Q: The target is a helix-turn-helix type 11 domain-containing protein from Oscillospiraceae.

Target: MKAKEKQLLEYLKKHCPGRENAISGKQMKKRFRIHEAELRKLVHNLRVDGAPICSDRTGYFYPANAWEVIATIGHLRRMRDGVEKAIRSLERATGAFRLPGGGEADR

Starting nanobody, numbered sequentially: QLQLVESGGGLVQAGGSLRLSCTASGSANFLGWFRQGPGKEREFVASISVSDGETYYVDSVKGRFTISRDNAKNTLYLQMNSLKSEDTAVYYCAAYLLSDDYTTTHWGKGTRVTVSS

The two are predicted to dock like this:
């Protein structure tokens, strides 16, 4: 676990236990002096490493109970489903185009 | 006002099956089952989302337990197959209410499941 990831995790554990104590993404970015892309990367890496960082429209928090984790999983699954839908749409669109170099005459 | 009444617990041999029921009156965002084994804290077992029916299981019960719901009877079920001695616990029906302003967990009284070898 990288140092900044550990700092973020320890902050959430200490100051943001449960949904009622969530910190907004805006406040998190200001506190750690980071941009949105870095915040999302830090949270992603923590979750992949097994830290149960929760989030919803109230912000980021460390879970106080299993329900908060389950609700976060549901949010993430809905995001995954949206990405899959976009991928399938792109797959359908490939039939409208031919790849360069596969038979294109010299123009 | 939300009332949760469990039934279906009992003594069963290892490898056996048992179905728990919970009559759940009122509204909730999630319904689920927790269990408390001897000398242990209450732990999550399974849940179902009321809005879309999506289910979640703790890893130790995946493939063996199935949560389901009969909306017409307001009844939540936990089908437990291939039972092991470590499944011995008091099983609690639970309901989770989630809003912007508050969250609340409601608990049933519990039903005891004993798995003998």

A: All structures and binding outcomes here are computer predictions, not measurements.

Q: Are the binder edits F30Y and L98I likely to improve, impair or maintain binding?

A: They likely improve it, so this becomes the template, the design that new edits build on. In the binder's CDR1 loop, Tyr30 lies against target Trp67, Ile70 and Ala71, as Phe30 does, keeping an aromatic ring on a hydrophobic helix face. In CDR3, Leu98 rests on target Arg19, whereas Ile98 only grazes Arg19 and Ala71. These contacts don't explain the gain.

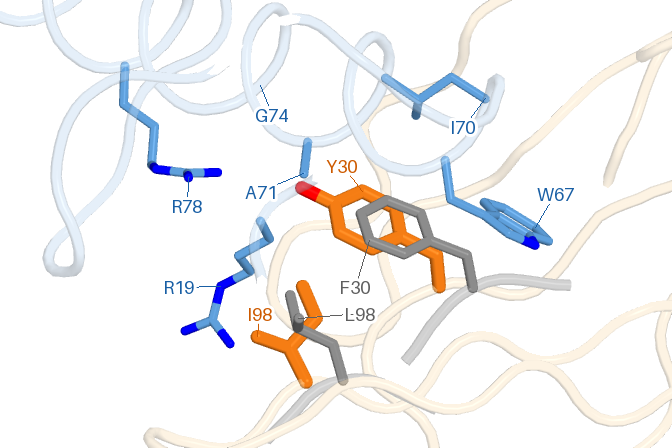
F30Y and L98I near target Arg19, Trp67, Ile70 and Ala71, with old side chains gray, new ones orange and target residues blue. Each close-up shows one of several predicted models, with close polar atoms joined by dashes; the text goes by what most predictions agree on, which may be fewer bonds.

Q: How does predicted affinity change with S47Y, T55W and D100Y?

A: It falls, and the template stays. Binder Tyr47 keeps serine's contact with target Ile70 and adds a hydrogen bond to Arg77. However, binder position 55 loses its backbone hydrogen bond to that arginine, and position 100 its salt bridge to target Arg57. Contacts with target Ala66, Trp67 and Ile73 also suffer, and together the losses seem to outweigh a new salt bridge from binder Glu54 to target Arg80.

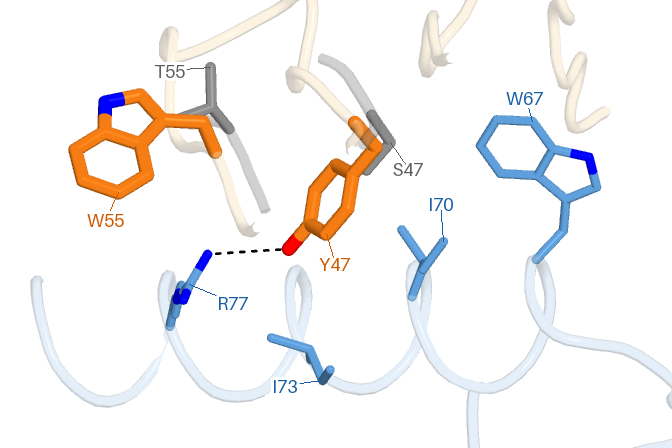
S47Y and T55W near target Ile70, Ile73 and Arg77.

Q: Which way does affinity move with Y56L and Y96I?

A: Sharply downward in the prediction. In the template, binder Tyr56 covers target Ile73, and binder Tyr96 meets target Trp67. The variant cannot be placed reliably on the target. Both replacements remain hydrophobic, so the broad shape of one or both rings may be what is missed.

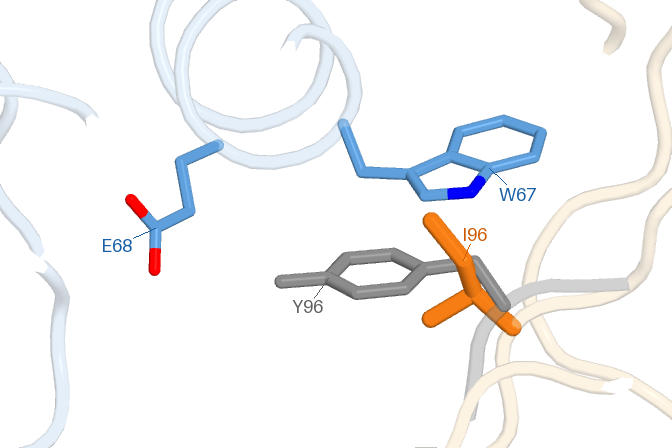
Y96I overlaid on the template's pose, beside target Trp67 and Glu68.

Q: Quick check on Y102P with T105R: gain, loss or wash?

A: A large predicted loss, with no dependable binding pose. Binder Tyr102 only brushes target Arg19, but binder Thr105 both hydrogen-bonds to target Trp67 and nestles against it. A long, charged arginine may not fit there, and proline could distort CDR3.

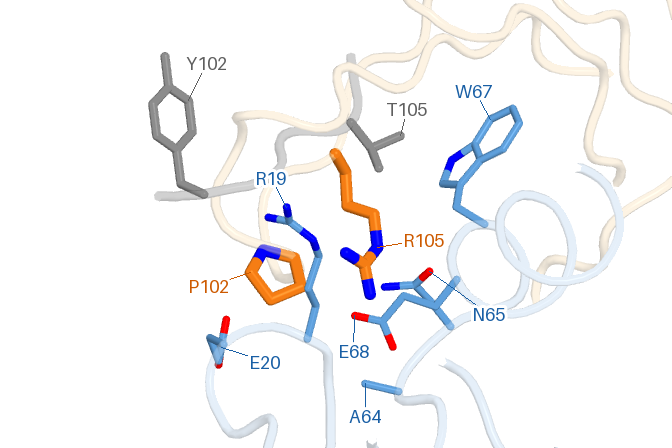
Y102P and T105R overlaid on the template's pose, near target Arg19, Glu20 and Trp67.

Q: For the L31I, A94I and Y96A variant, what is the direction of any change?

A: Downward: modelled binding deteriorates greatly, and the variant's placement is uncertain. All three original binder residues meet target Trp67, Leu31 lightly and Ala94 and Tyr96 closely. Enlarging the alanine could crowd the tryptophan, while trimming the tyrosine would remove a wall beside it.

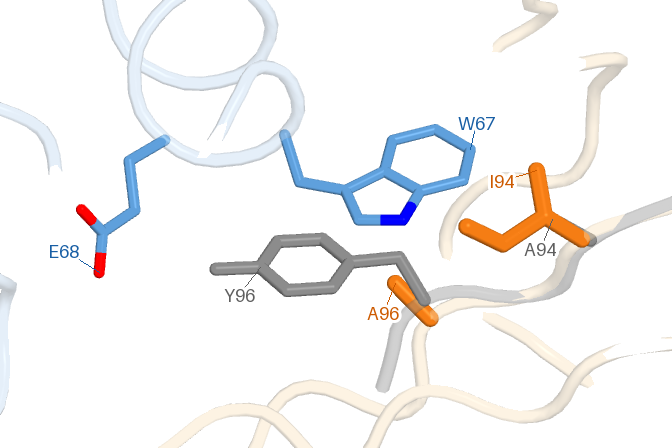
Y96A and A94I overlaid on the template's pose, beside target Trp67 and Glu68.

Q: If you put A94L and D100W into the binder, what would you anticipate?

A: A steep decline in predicted binding. No trustworthy pose emerges, so only the template offers clues. Leucine adds bulk where binder Ala94 fits against target Trp67, and tryptophan cannot replace binder Asp100's salt bridge to target Arg57.

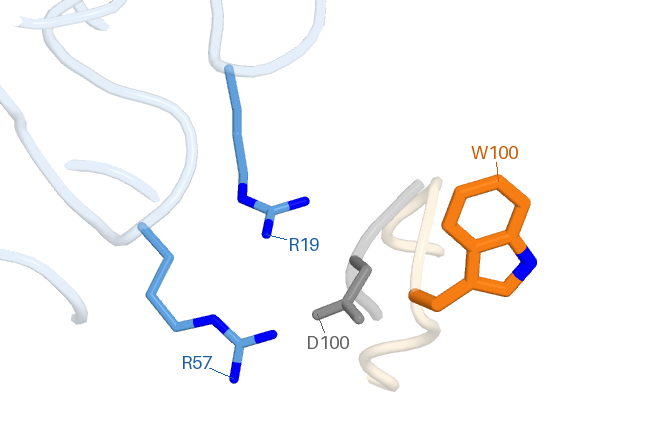
D100W overlaid on the template's pose, near target Arg19 and Arg57.

Q: Would you estimate that I98P, D100S and D101S improve, impair or maintain binding?

A: They likely impair it. Binder Pro98 still skims target Arg19, but neither serine holds a steady contact. That removes binder Asp100's bridge to target Arg57 and binder Asp101's light touch on target Arg19, plausibly leaving CDR3 less well anchored.

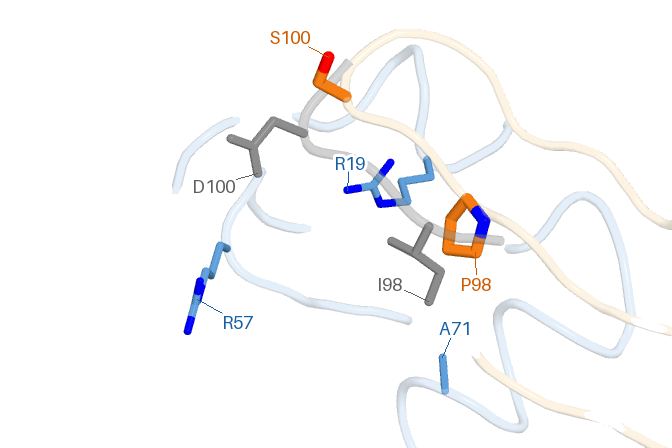
D100S and I98P near target Arg19, Arg57 and Ala71.

Q: Describe the change in predicted affinity from S47F and D100E.

A: It falls a long way, and the complex has no reliable arrangement. Glutamate keeps the charge that binder Asp100 offers target Arg57, though with longer reach. Phenylalanine is much larger than binder Ser47, which sits against target Ile70. Crowding there is a reasonable suspicion, but the two effects cannot be separated.

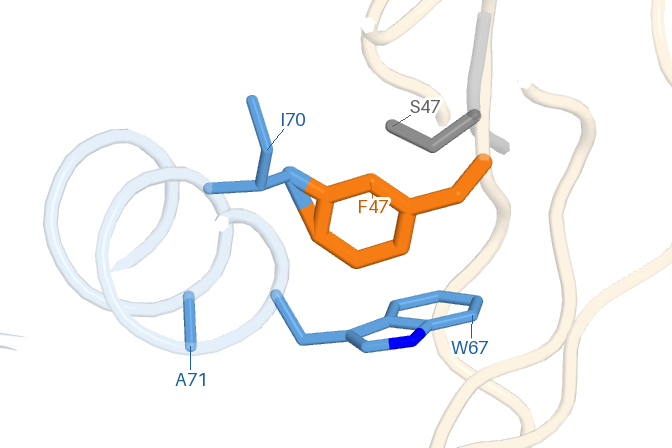
S47F beside target Trp67, Ile70 and Ala71.

Q: In which direction do G32K and T105W move affinity?

A: Far downward, as computed, without a credible pose. Binder Gly32 lies at the edge of target Trp67, and binder Thr105 hydrogen-bonds to that same residue. The edits remove the threonine hydroxyl and add large side chains, probably filling space the target's tryptophan needs.

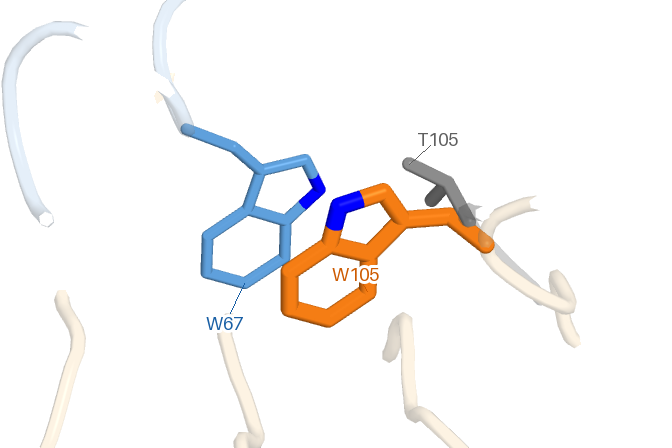
T105W overlaid on the template's pose, beside target Trp67.

Q: N29D with S49R: gain, loss or wash?

A: A predicted gain, and both edits join the template. Binder position 29 has no lasting target contact before or after. In CDR2, Ser49 has none either, but Arg49 lies along target Arg78 despite their like charges. Binder Glu54 switches its salt bridge from target Arg77 to Arg78, which may offset the repulsion. Target Arg77 loses its hydrogen bond to binder Thr55's backbone and gains packing from binder Tyr56.

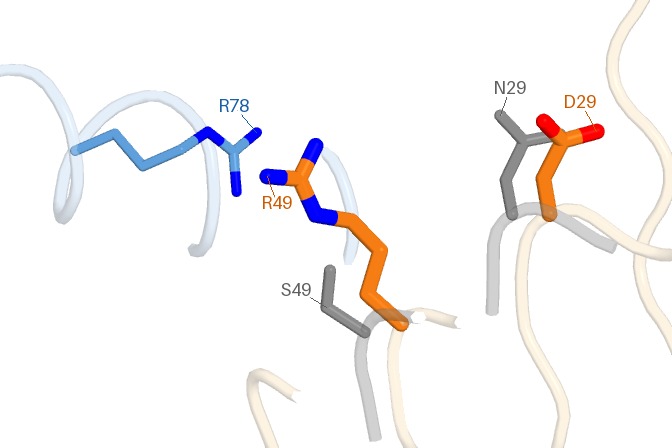
S49R and N29D with target Arg78.

Q: Indicate the direction of any change in binding for S47F with E54Y.

A: Strongly downward in the prediction, with the pose unresolved. Tyrosine cannot form binder Glu54's salt bridge to target Arg78, which could leave the neighboring positive charges unbalanced. Binder Ser47 only lightly touches target Trp67 and Ile70 in this template, but that need not mean there is room for a ring.

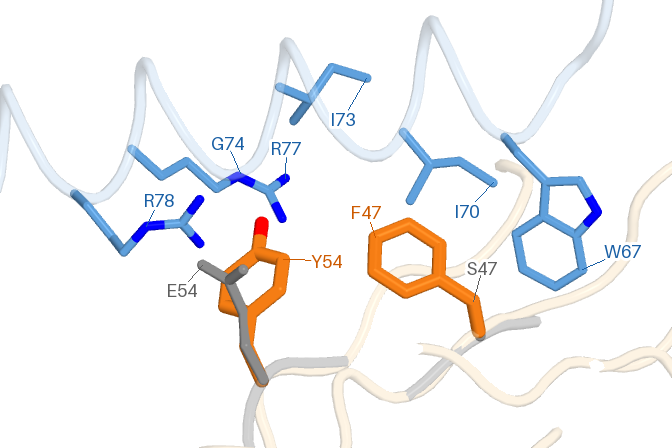
S47F and E54Y overlaid on the template's pose, near target Trp67, Ile70 and Arg78.

Q: What outcome would you anticipate from Y30I and S47Y?

A: A severe decline in expected binding, with no convincing placement on the target. Isoleucine removes the flat ring that binder Tyr30 sets against target Trp67 and Ala71, while tyrosine adds bulk at binder position 47, beside target Ile70. Either could spoil the fit against the helix.

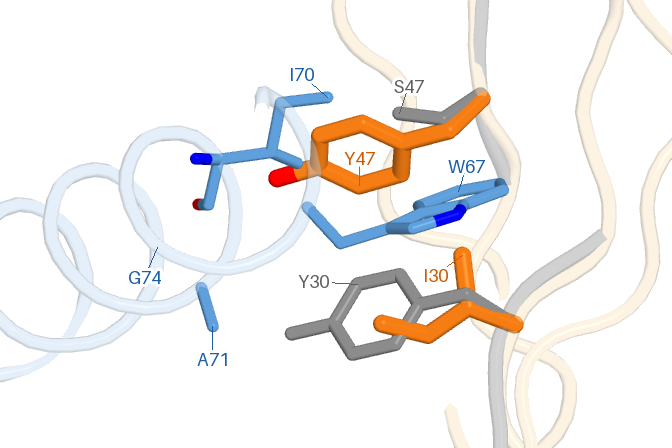
Y30I and S47Y overlaid on the template's pose, near target Trp67, Ile70 and Ala71.

Q: Do Y30D, Y56K and I98M improve, impair or maintain binding?

A: They likely impair it greatly, and the new contacts cannot be assigned. Binder Tyr30 and Tyr56 together cover target Trp67, Ala71, Ile70, Ile73 and Arg77. Charged replacements probably suit this mostly hydrophobic surface poorly, and lysine may also repel the arginine. Binder Ile98 has only a glancing contact with target Arg19 to lose.

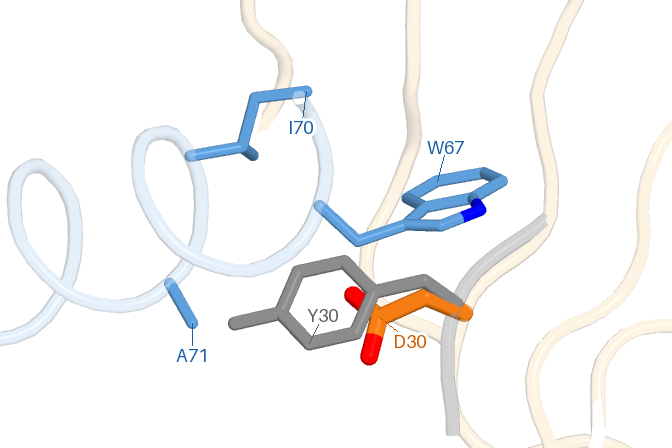
Y30D overlaid on the template's pose, beside target Trp67, Ile70 and Ala71.

Q: What happens to predicted affinity with R49L, E54D and S99N?

A: It holds about steady, so the template is unchanged. Binder Leu49 makes less contact with target Arg78 than arginine does, and binder Asp54 bridges to target Arg77 instead of Arg78. Target Arg77 regains its bond to binder Thr55's backbone but loses binder Tyr56's packing, apparently an even trade. Binder Asn99 keeps the backbone hydrogen bond to target Arg19, which needs no particular side chain.

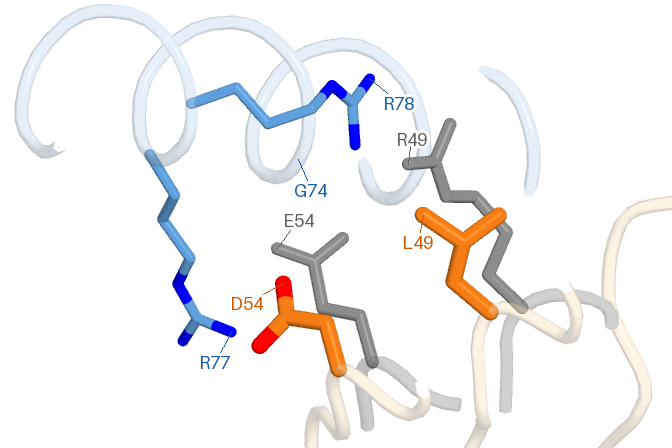
E54D and R49L near target Arg77 and Arg78.

Q: Where does affinity go with R49K and Y56G?

A: Downward, by prediction. Binder Lys49 keeps a positive charge near target Arg78 without arginine's packing. Glycine gives up binder Tyr56's coverage of target Ile70 and Ile73 and scarcely reaches Arg77. CDR3 also loses its hydrogen bond to target Arg19 and its salt bridge to Arg57, so the cost may be spread across the interface.

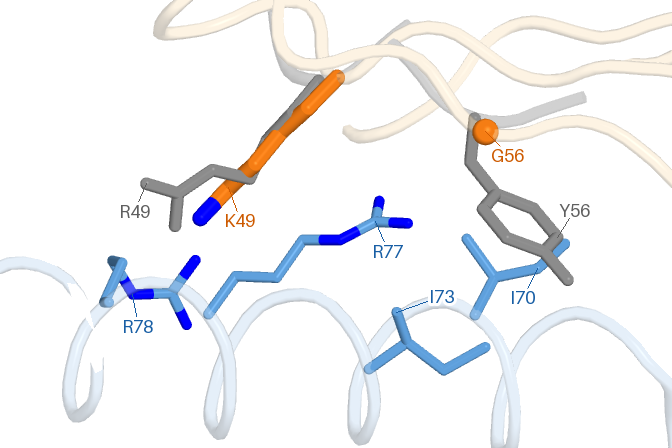
Y56G and R49K near target Ile70, Ile73, Arg77 and Arg78.

Q: Gain, loss or wash for V50T, D100G and D101R?

A: A computed gain, and all three enter the template. Where binder Asp101 has no stable contact, Arg101 hydrogen-bonds to the backbone of target Glu20 and Ala22 and rests against Glu20 and Thr58. Arginine's reach and hydrogen-bond donors suit the exposed carbonyls of a loop. Binder Gly100 gives up the salt bridge to target Arg57 but takes over from binder Ser99 in making a backbone hydrogen bond to target Arg19. Binder position 50 stays out of contact. The new loop contacts plausibly explain the gain, though no edit is tested alone.

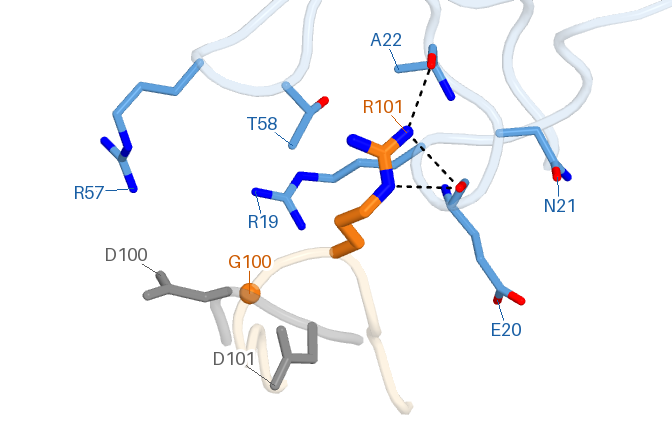
D101R and D100G near target Arg19, Glu20, Ala22, Arg57 and Thr58.

Q: For R49W, Y56I and Y96F, which way does binding shift, if at all?

A: Downward: predicted binding deteriorates sharply. Binder Trp49 still meets target Arg78, and binder Phe96 still meets target Trp67. Binder Ile56 keeps target Ile70 and Ile73 but loses Arg77, and binder Arg101 slips off target Thr58. These modest changes don't fully explain so large a drop.

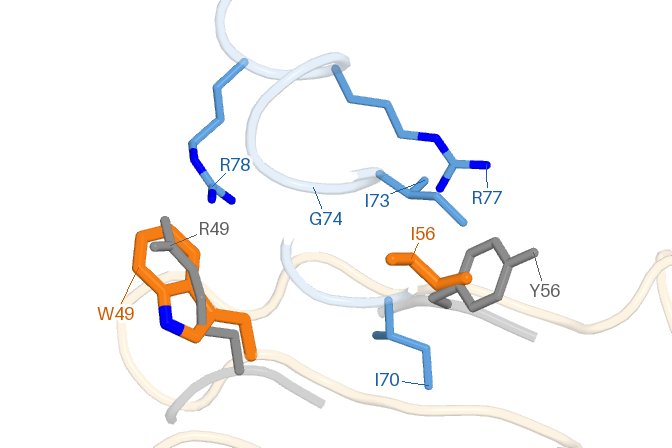
Y56I and R49W near target Ile70, Ile73, Arg77 and Arg78.

Q: What would you expect from Y56Q, Y96M and T103W?

A: A large decline in modelled binding. Binder Gln56 keeps target Ile70 and Ile73 and hydrogen-bonds to Ile70's backbone, but loses Arg77. Binder Met96 stays on target Trp67. Whereas binder Thr103 just grazes target Arg19, Trp103 spreads across target Arg19, Trp67, Glu68 and Ala71. Binder Arg101 again loses target Thr58. The added contacts may not compensate for the missing tyrosine rings, but the cause is unclear.

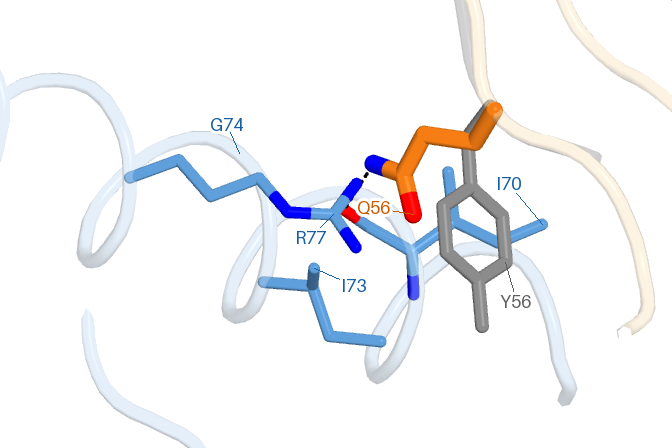
Y56Q beside target Ile70, Ile73 and Arg77.

Q: Estimate whether S47Y and G100S improve, impair or maintain binding.

A: They likely impair it badly, leaving no reliable pose. Tyrosine may crowd target Trp67 and Ile70, which binder Ser47 only brushes. Serine could also restrict the backbone shape that lets binder Gly100 bond to target Arg19.

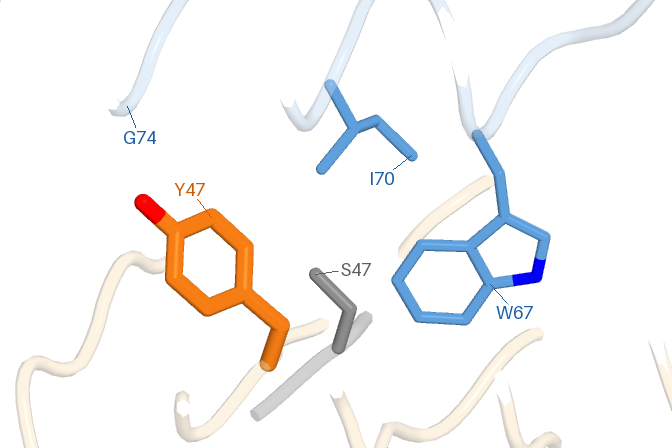
S47Y beside target Trp67, Ile70 and Gly74.

Q: Which design comes out best overall?

A: The template from step 16, carrying N29D, F30Y, S49R, V50T, L98I, D100G and D101R. Its predicted binding is far better than the starting design's, and its interface is modelled with moderate confidence.

Final design: QLQLVESGGGLVQAGGSLRLSCTASGSADYLGWFRQGPGKEREFVASIRTSDGETYYVDSVKGRFTISRDNAKNTLYLQMNSLKSEDTAVYYCAAYLISGRYTTTHWGKGTRVTVSS

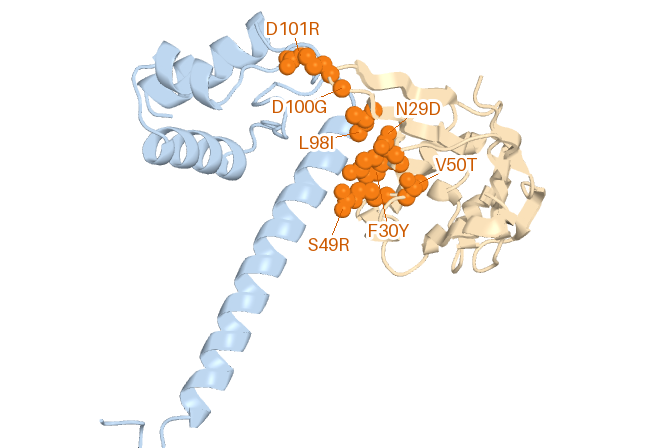
The whole final complex, with the target pale blue, the binder pale orange and side chains that differ from the start as orange spheres.

Q: What does this target want from a binder?

A: The predictions favor a close fit around target Trp67, built from the binder's aromatic Tyr30, Phe34 and Tyr96, a small Ala94 and a hydrogen-bonding Thr105. Along the helix, binder Phe44 covers target Ile70, and binder Tyr56 spans target Ile70, Ile73 and Arg77.

At the polar edges, they favor an acid at binder position 54 to pair with target Arg77 or Arg78. The binder's Arg49 with Glu54 does about as well as Leu49 with Asp54 and Asn99. Against the target's loops, they favor binder Gly100 and Arg101, with hydrogen bonds that involve the backbone, over the original aspartates.

They disfavor aromatic rings at binder position 47, added bulk at 32, 94 or 105, and replacing the tyrosines at 30, 56 or 96. Every step with such an edit fares worse, though each includes other edits, so these warnings rest on patterns rather than isolated effects.